Refining an antibody against a plasmid stabilization system protein

This site asks a binder to cover greasy side chains while accommodating the charges beside them. On the target, a plasmid stabilization system protein from Cyanophyceae, valine, isoleucine and phenylalanine lie among acidic residues and lysines, and much of the surface consists of loops.

Target sequence: MEVQFSKRAVRFLKKQDAKTADRIRQKILQLQSMLEVEGVIPFNELDIKKLKGQWDGYFRLRIGQIRVIFTVVAGEIEVLLIYDIDVRGSVYE

Starting antibody Fv: VH: QVQLLESGAELARPGASVKLSCKASGYTFTSYWMQWVRQRPGQGLEWIGAINPRSGKARYSQKFKGKATLTADTSSSTASMQLSSLASEDSAVYYCARDFAKGGYWGQGTSVTVSS VL: DIQMTQSPSSLSASLGGKVTITCKANQDINVGLAWYQHKPGKGPRLLIYYADSLESGISSRFSGSGSGRDYSFSISNLEPEDAATYYCLQFSSGRWTFGGGTKLEIK

Predicted starting complex, target first:
Amino acid sequence: MEVQFSKRAVRFLKKQDAKTADRIRQKILQLQSMLEVEGVIPFNELDIKKLKGQWDGYFRLRIGQIRVIFTVVAGEIEVLLIYDIDVRGSVYE
Amino acid sequence: QVQLLESGAELARPGASVKLSCKASGYTFTSYWMQWVRQRPGQGLEWIGAINPRSGKARYSQKFKGKATLTADTSSSTASMQLSSLASEDSAVYYCARDFAKGGYWGQGTSVTVSS
Amino acid sequence: DIQMTQSPSSLSASLGGKVTITCKANQDINVGLAWYQHKPGKGPRLLIYYADSLESGISSRFSGSGSGRDYSFSISNLEPEDAATYYCLQFSSGRWTFGGGTKLEIK
């Protein structure tokens, strides 16, 4: 199973300090591993919610103040957006 | 285009075994769990179990432990289910289904008839 | 074990009408629920996944909602082709549980 990052998601990670970027990457790797092994999105093991409205078909992974917007398409995880709720405006909701 | 091609109808005597196959095409076979489901005449859908083709790990409904055995052959992209010690209550249509992320896909079903 | 209670077991409704079917889980399934249409001689057809996401190529006359333990499925503007048996499926734990099914007749 592959994880694909949008240009916007990559840009966000590059702006973070190494410790924060590593924490985000480790959680995404945990998502990848659990999804591959169990065949389902691990809602109970990770802090994940399904999104609605313009984000229908997408999910949000919460990592403290960080939000990861992703979907699963053709057996791949697509990370569309990563943001910090303390810095980001509400348009992403 | 994703396709799941199930093997042909089976006619068996009580106590016999049959092996059903499900050949996958149009996607990466090892990227998805394969599910098995049956429907007895006049009954609803029943989950039998699932197999991860990459690892060979299988899960079974408690009802079907000892009855069903799931395998996967990655070289032929084929999932198989063996049903053992067949009884009349095992007469049903059996489906394979790819576990979904998007675009759930099912075989057309294999009829198994168990009769004296 | 997760159990699914689907209601009603059968329905009869008129063309152009609307029907609603419900599924209740015995525990929180965290939107790990799908809705299927099943017609004799064919494999089941996925309509709704993750409680409210419409599958590609499926009419927007089909809809789903719910969270936690309680889920609903509706068909609006009923057509003759909607006559089928409908099932919910929970998949939240990697183990599947179907609801008992709802046979829909169009009259």
């Amino acid at each position: 199973m592959e994880v694909q990052f949008s240009k916007r998601a990559v840009r966000f990670l590059k702006k973070q300090d190494a410790k924060t970027a590593d924490r985000i990457r480790q959680k995404i790797l945990q998502l990848q591993s659990m999804l591959e092994v169990e065949g389902v999105i691990p809602f109970n093991e990770l802090d994940i919610k399904k999104l609605k409205g313009q984000w229908d078909g997408y999910f949000r992974l919460r990592i403290g103040q960080i939000r990861v917007i992703f979907t699963v398409v053709a057996g791949e995880i697509e990370v569309l957006l990563i943001y910090d709720i303390d810095v980001r405006g509400s348009v992403y909701e | 285009q994703v396709q799941l091609l199930e093997s042909g109808a089976e006619l068996a005597r009580p106590g016999a075994s049959v092996k059903l196959s499900c050949k996958a095409s149009g996607y990466t076979f090892t990227s998805y769990w394969m599910q098995w489901v049956r429907q007895r005449p006049g009954q609803g859908l029943e989950w039998i179990g699932a197999i991860n083709p990459r690892s060979g790990k299988a899960r079974y409904s408690q009802k079907f432990k000892g009855k069903a055995t799931l395998t996967a052959d990655t070289s032929s992209s084929t999932a198989s289910m063996q049903l053992s010690s067949l009884a009349s209550e095992d007469s049903a249509v059996y489906y394979c289904a790819r576990d979904f992320a998007k675009g759930g896909y099912w075989g057309q079903g294999t009829s198994v008839t168990v009769s004296s | 074990d997760i159990q699914m209670t689907q209601s009603p077991s059968s329905l009869s409704a008129s063309l152009g009408g609307k029907v609603t079917i419900t599924c209740k889980a015995n525990q929180d399934i965290n939107v790990g629920l799908a809705w299927y249409q099943h017609k004799p001689g064919k494999g089941p057809r996925l309509l709704i996944y993750y409680a409210d996401s419409l599958e590609s190529g499926i009419s927007s006359r089909f809809s789903g909602s719910g969270s936690g333990r309680d889920y609903s499925f509706s068909i609006s503007n009923l057509e003759p082709e909607d006559a089928a048996t409908y099932y919910c499926l929970q998949f939240s734990s990697g183990r599947w549980t179907f609801g008992g099914g709802t046979k829909l007749e169009i009259k």

Antibody residues carry H: for the heavy chain or L: for the light chain, numbered sequentially along each; target residues have no prefix. All structures are computed, and each change in binding is a model's prediction about the interface, not a measurement. Every round edits the reference, the best design so far.

1. The edit is serine in place of L:Asn30, a CDR-L1 residue that rests against Phe43. With this edit, affinity for the target will probably stay put. Serine keeps the Phe43 contact, which suggests that either small polar side chain can serve here. The reference retains asparagine.

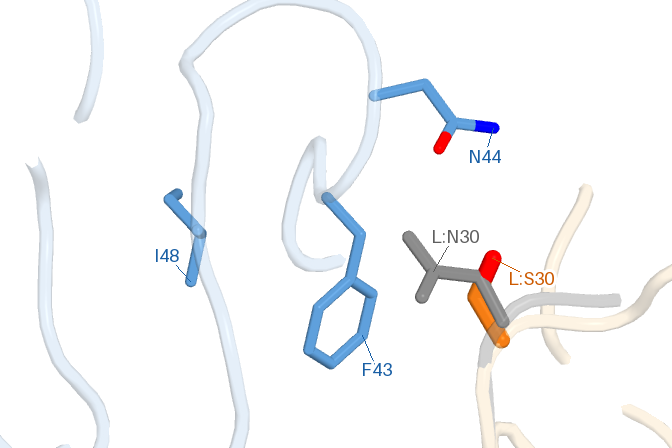
Serine (orange) in place of L:Asn30 (gray), with target residues Phe43, Asn44 and Ile48 in blue. Dashes in these pictures mark polar contacts in a single prediction; the description keeps to bonds found in a majority of the models.

2. This round puts alanine in place of both H:Gly104 in CDR-H3 and L:Gly32 in CDR-L1, neither of which has a steady target contact. The predicted verdict for the pair: a setback. The variant has no reliable pose. One of the loops may need glycine's compactness or backbone freedom, but the contacts do not explain the loss.

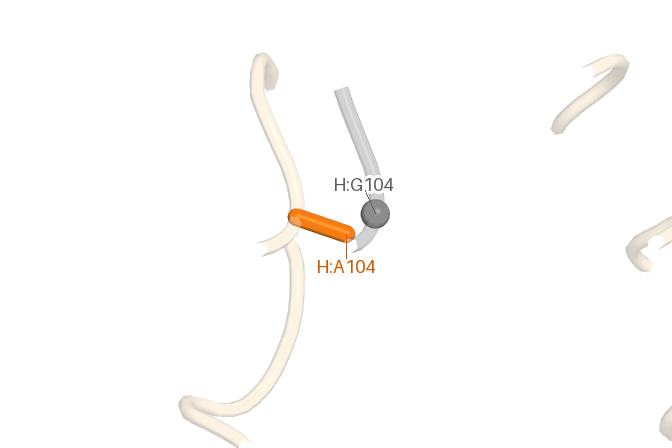
Alanine in place of H:Gly104, with no target residue near enough to draw.

3. Next comes arginine in place of L:Ser93, which grazes Val40 from CDR-L3. As for this edit, the antibody is expected to end up binding worse. Its placement on the target becomes uncertain; perhaps a long, positive side chain is hard to accommodate here.

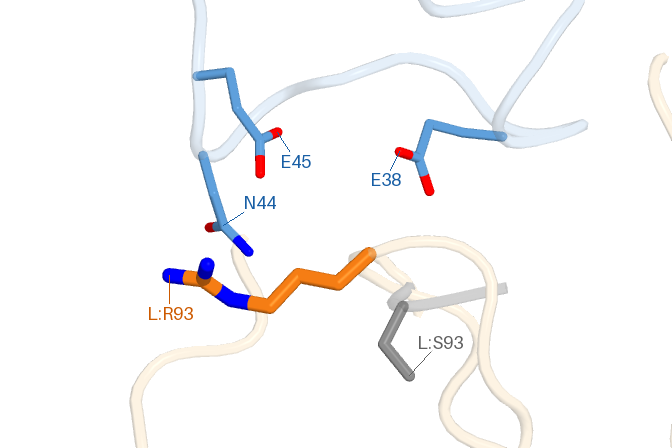
Arginine in place of L:Ser93, with target Glu38, Asn44 and Glu45.

4. Isoleucine goes in place of L:Val31, which leans on Lys50, and threonine in place of L:Ser53, which hydrogen-bonds to Lys50 and Asp56 from CDR-L2. What this variant does to predicted binding is reduce it greatly. No dependable pose emerges. Each edit adds only one carbon, so space around Lys50 may be tight, though either could be responsible.

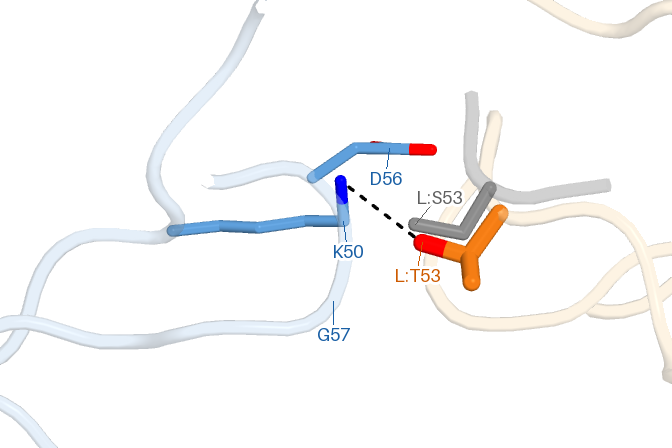
Threonine in place of L:Ser53, with target Lys50, Asp56 and Gly57.

5. The edits are isoleucine in place of H:Arg59 and arginine in place of L:Tyr50. The CDR-H2 arginine holds Glu38 through a salt bridge, packing and a backbone hydrogen bond, while the CDR-L2 tyrosine lies against Ile41, Phe43, Lys50 and Phe59. In the event of both edits, affinity is predicted to fall steeply. The new contacts are unresolved. Removing a charge pair could hurt, as could putting a positive charge on a mostly hydrophobic patch beside a lysine.

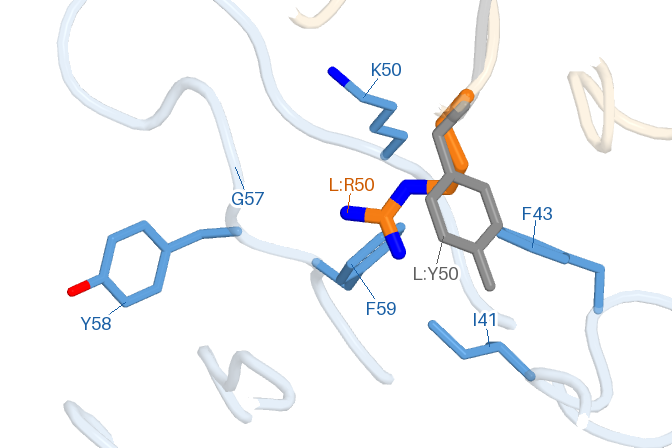
Arginine in place of L:Tyr50, overlaid on the reference pose, with target Ile41, Phe43, Lys50 and Phe59.

6. Here arginine stands in place of L:Gly94, a CDR-L3 residue that brushes Glu38 and Val40. In summary, the edit is a predicted setback. The complex cannot be modelled with confidence. Added bulk or lost flexibility may outweigh any attraction to the nearby glutamate.

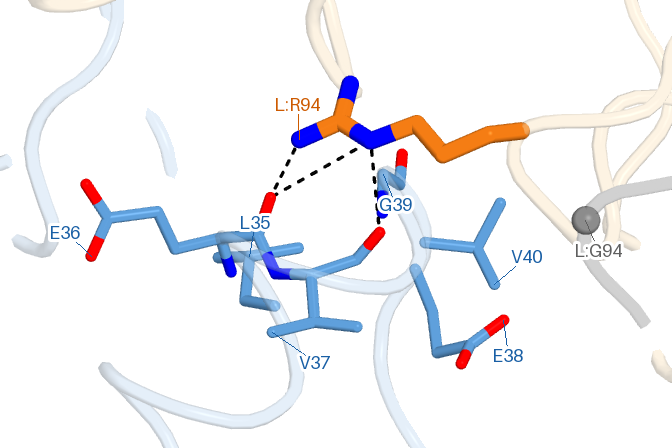
Arginine in place of L:Gly94, with the target stretch from Leu35 to Val40.

7. This round tries isoleucine in place of H:Ala101, which sits against Val72 from CDR-H3. With isoleucine, the antibody ends up with weaker predicted binding. No trustworthy pose results. Although the partner is hydrophobic, alanine's methyl group may already fill the available room.

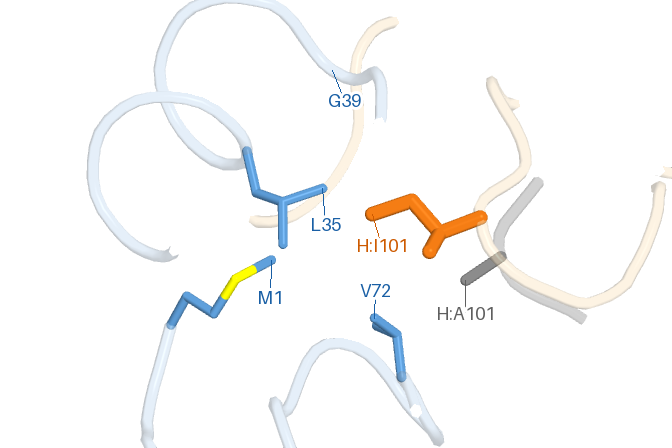
Isoleucine in place of H:Ala101, with target Met1, Leu35, Gly39 and Val72.

8. Valine goes in place of H:Trp33, and aspartate in place of L:Val31, the neighbour of Lys50. The CDR-H1 tryptophan covers Val37 and Glu38 and hydrogen-bonds to the Val37 backbone. What the pair does to computed binding, relative to the reference, is cut it sharply. The binding geometry is left uncertain. Losing the indole is a plausible cause, but the new charge cannot be ruled out.

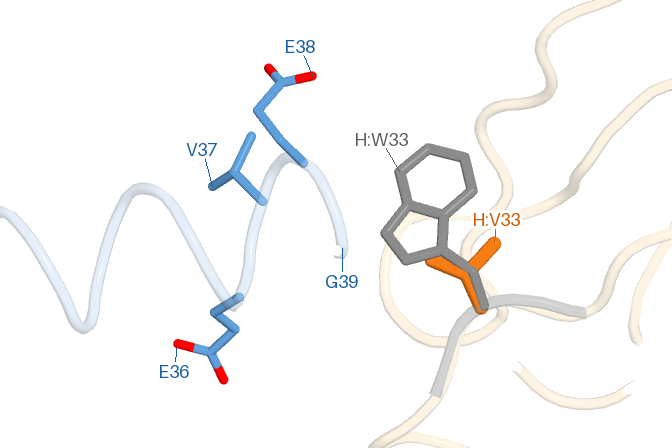
Valine in place of H:Trp33, overlaid on the reference pose, with target Glu36, Val37, Glu38 and Gly39.

9. The single edit is tyrosine in place of H:Trp33, the ring against Val37 and Glu38. In this event, affinity is expected to decrease greatly. Again there is no reliable pose. An aromatic ring alone seems insufficient, and the indole's size or the position of its hydrogen-bond donor probably matters. The starting design remains the reference.

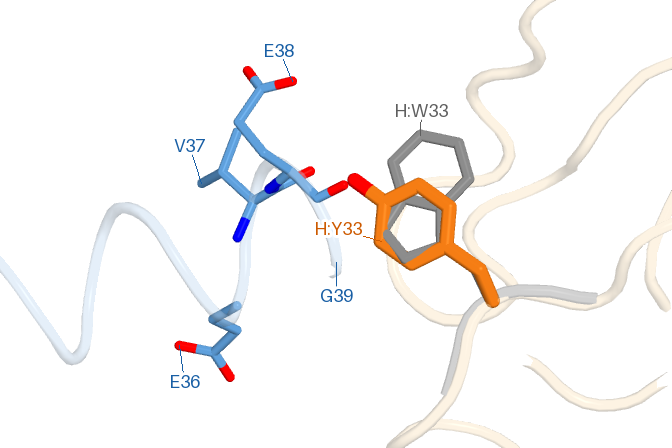
Tyrosine in place of H:Trp33, overlaid on the reference pose, with target Glu36 through Gly39.

10. Leucine goes in place of H:Tyr32, a CDR-H1 residue that contacts Ala74 and Gly75 and hydrogen-bonds to their backbone. Summary for this edit: a predicted improvement, and the variant becomes the reference. Leucine rests on Gly75 alone, without those hydrogen bonds. A smaller nonpolar side chain may fit this loop more comfortably, though the contacts themselves do not explain the gain.

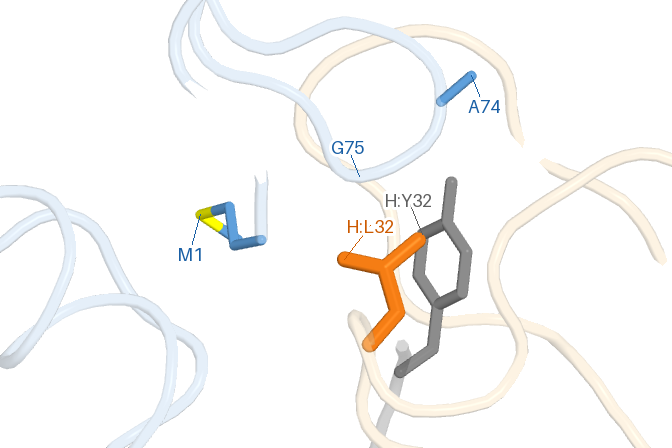
Leucine in place of H:Tyr32, with target Met1, Ala74 and Gly75.

11. Next is glycine in place of L:Asp52, which forms a salt bridge from CDR-L2 to Lys50 but also lies near the like-charged Asp56. As for this edit, the antibody is modelled as binding far worse. Glycine only skims Asp56. Elsewhere H:Trp33 loses its packing and hydrogen bond with Val37, while H:Arg54 picks up a salt bridge to Glu36. Pairing with Lys50 is probably worth more than relief from repulsion.

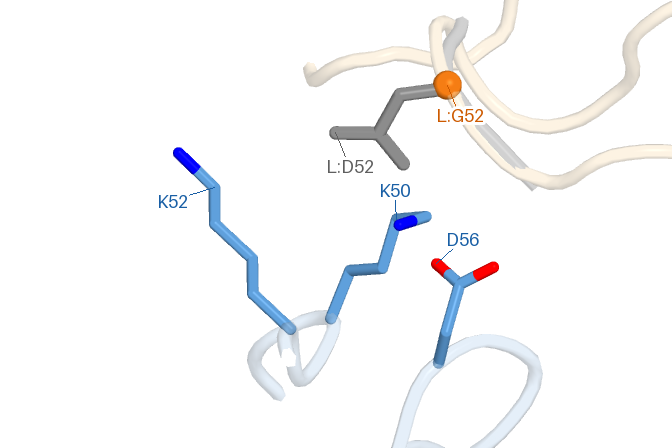
Glycine in place of L:Asp52, with target Lys50, Lys52 and Asp56.

12. This round puts leucine in place of L:Phe91, a CDR-L3 residue in faint contact with Val40. What the variant does to predicted binding is improve it, so it becomes the reference. Leucine's contact with Val40 is equally faint, but H:Arg54 gains packing and a salt bridge with Glu36, and H:Phe100 meets Leu35. The benefit therefore looks indirect, perhaps through a resettling of the heavy-chain loops.

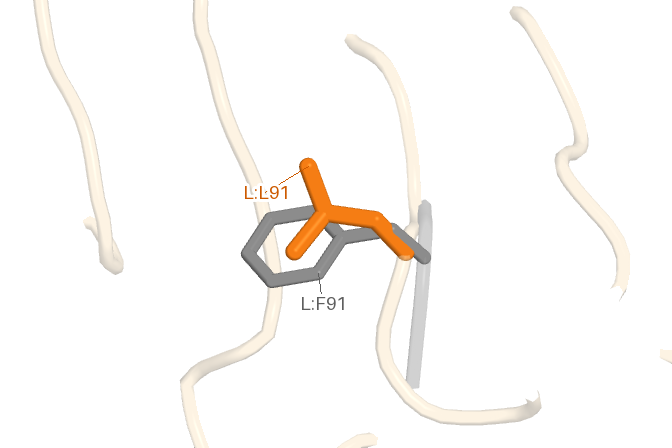
Leucine in place of L:Phe91, with no target residue near enough to draw.

13. Two CDR-L3 edits come together: glutamate in place of L:Ser92, which grazes Val40, and phenylalanine in place of L:Trp96, which has no steady target contact. The computed verdict: an improvement, and both join the reference. Glutamate hydrogen-bonds to Asn44, and phenylalanine settles against Val40. H:Leu32 adds contact with Ala74, and H:Arg59 with Val37 and Glu38. Meanwhile H:Trp33 loses its Val37 hydrogen bond and Glu38 packing, and H:Ser31 eases off Met1. Both new side chains find chemically suitable partners, so either or both may contribute.

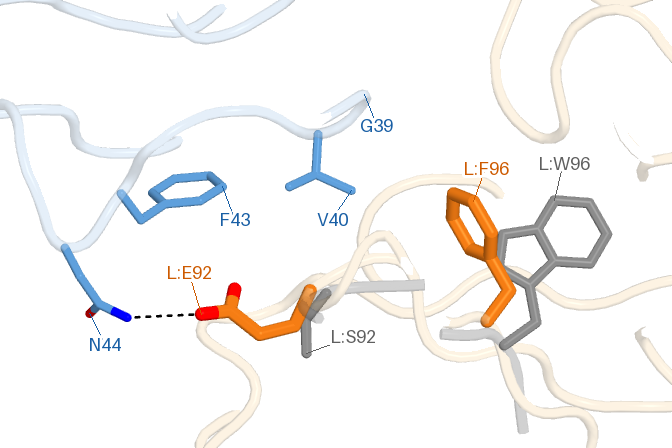
Glutamate in place of L:Ser92 and phenylalanine in place of L:Trp96, with target Gly39, Val40, Phe43 and Asn44.

14. Asparagine goes in place of H:Ser31, which lightly touches Met1, and proline in place of L:Tyr49, a framework residue lying on Gly57. With both edits, predicted affinity drops steeply. No convincing pose remains. Proline removes the aromatic ring and could distort the strand leading into CDR-L2, although its effect is not separated from that of asparagine.

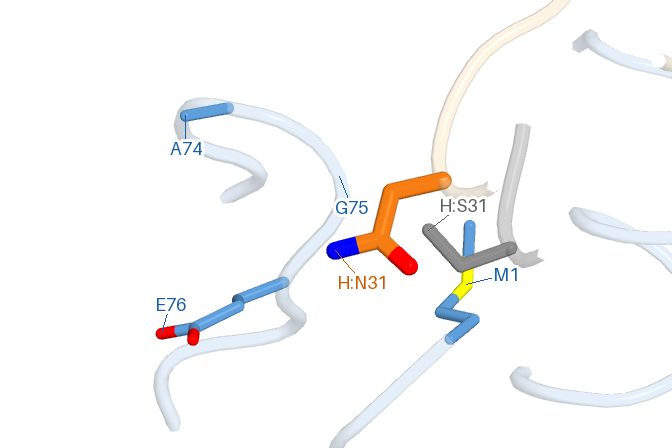
Asparagine in place of H:Ser31, with target Met1, Ala74, Gly75 and Glu76.

15. The edits are tyrosine in place of H:Leu32, which covers Ala74 and Gly75, and lysine in place of L:Ser93, which brushes Val40. As for this pair, the antibody is expected to bind much worse. Tyrosine contacts only Ala74, and lysine lies against Glu38 and Glu45. H:Trp33 and H:Asn52 gain contacts, but H:Arg59 loses its Glu38 salt bridge, and H:Lys102 lets go of Val73 and Ala74. Undoing the edit of round 10 may account for some of the loss, and the lysine may also disturb the charge pairing.

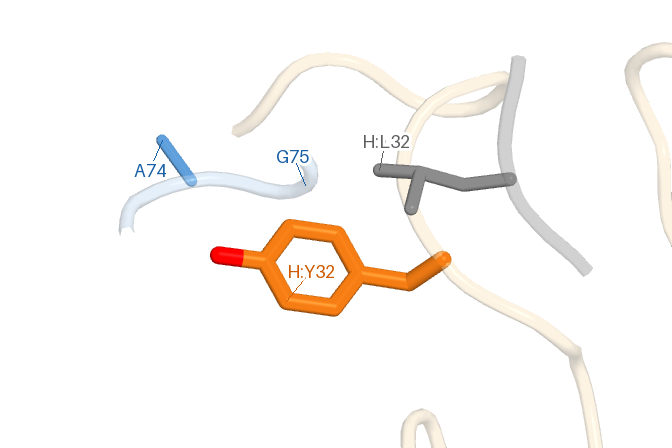
Tyrosine in place of H:Leu32, with target Ala74 and Gly75.

16. Lysine goes in place of both H:Arg98 and H:Gly103 in CDR-H3. Each just reaches Ala74, and the glycine also grazes Val73. What this variant does to modelled binding is reduce it severely. Neither lysine keeps a steady target contact. Hydrogen bonds vanish between the backbones of H:Lys102 and Ala74, between L:Ser53 and Gly57, and between L:Glu92 and Asn44. Losses on both chains suggest that one or both edits reshape the loop and shift the antibody.

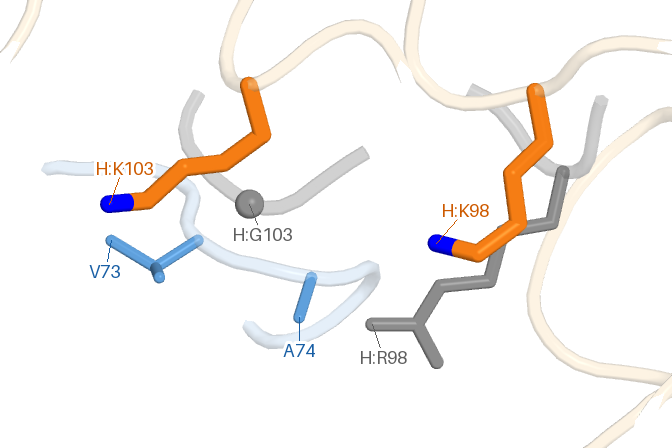
Lysine in place of H:Arg98 and H:Gly103, with target Val73 and Ala74.

17. Arginine in place of L:Ser93 is now tried on the current reference, where serine still skims Val40. In the event of this edit, affinity is predicted to decrease. Arginine forms a salt bridge with Glu45, and H:Trp33, H:Asn52 and H:Arg54 gain contacts. However, H:Arg59 loses its Glu38 salt bridge, L:Asn30 its hydrogen bond to Asn44, and L:Tyr49 its contact with Gly57. The same bridge breaks in round 15, suggesting that a long positive side chain here gains its partner at the expense of existing ones.

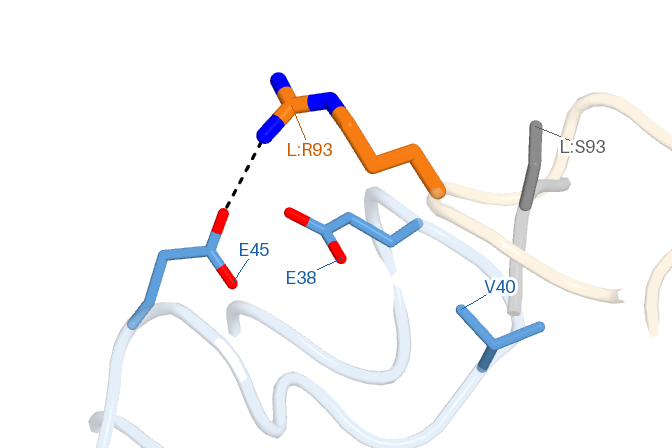
Arginine in place of L:Ser93, with target Glu38, Val40 and Glu45.

The best design is the reference from round 13: VH: QVQLLESGAELARPGASVKLSCKASGYTFTSLWMQWVRQRPGQGLEWIGAINPRSGKARYSQKFKGKATLTADTSSSTASMQLSSLASEDSAVYYCARDFAKGGYWGQGTSVTVSS VL: DIQMTQSPSSLSASLGGKVTITCKANQDINVGLAWYQHKPGKGPRLLIYYADSLESGISSRFSGSGSGRDYSFSISNLEPEDAATYYCLQLESGRFTFGGGTKLEIK

It carries leucine in place of H:Tyr32, leucine in place of L:Phe91, glutamate in place of L:Ser92 and phenylalanine in place of L:Trp96. Its interface is modelled with confidence, and it is predicted to bind far better than the starting design.

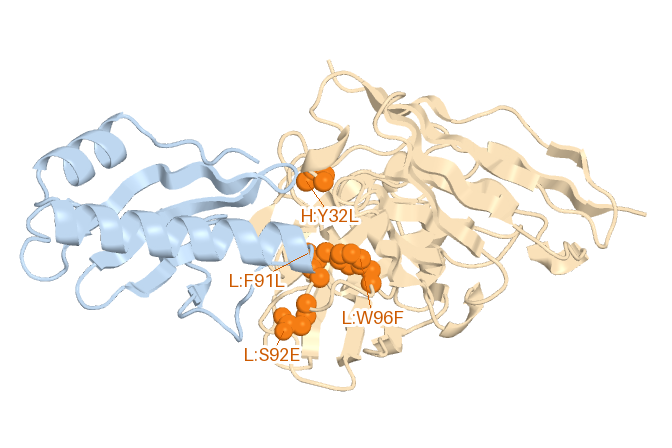
The final complex, with the target pale blue, the antibody pale orange and the side chains that differ from the start as orange spheres.

Against this target, the predictions favor aromatic contacts flanked by complementary charges. On the heavy chain, that means tryptophan at H:33 beside the stretch from Glu36 to Glu38, where it finally hydrogen-bonds to the Glu36 backbone, with H:Arg54 and H:Arg59 pairing with the two glutamates. On the light chain, L:Tyr50 covers Ile41, Phe43 and Phe59, while acidic L:Asp52 and compact L:Val31 and L:Ser53 surround Lys50.

Around these, the predictions favor leucine at H:32 against Ala74 and Gly75, alanine over isoleucine at H:101, and a CDR-H3 that keeps its backbone bond to Ala74. In CDR-L3 they favor leucine at L:91 and, tested only together, glutamate at L:92 for Asn44 and phenylalanine at L:96 for Val40. They disfavor replacing H:Trp33, stripping the side chain from L:Asp52, and adding arginine at L:93 or L:94, despite the nearby glutamates. Paired edits also suggest caution about replacing loop glycines, crowding Lys50, or giving up H:Arg59, L:Tyr49 or L:Tyr50.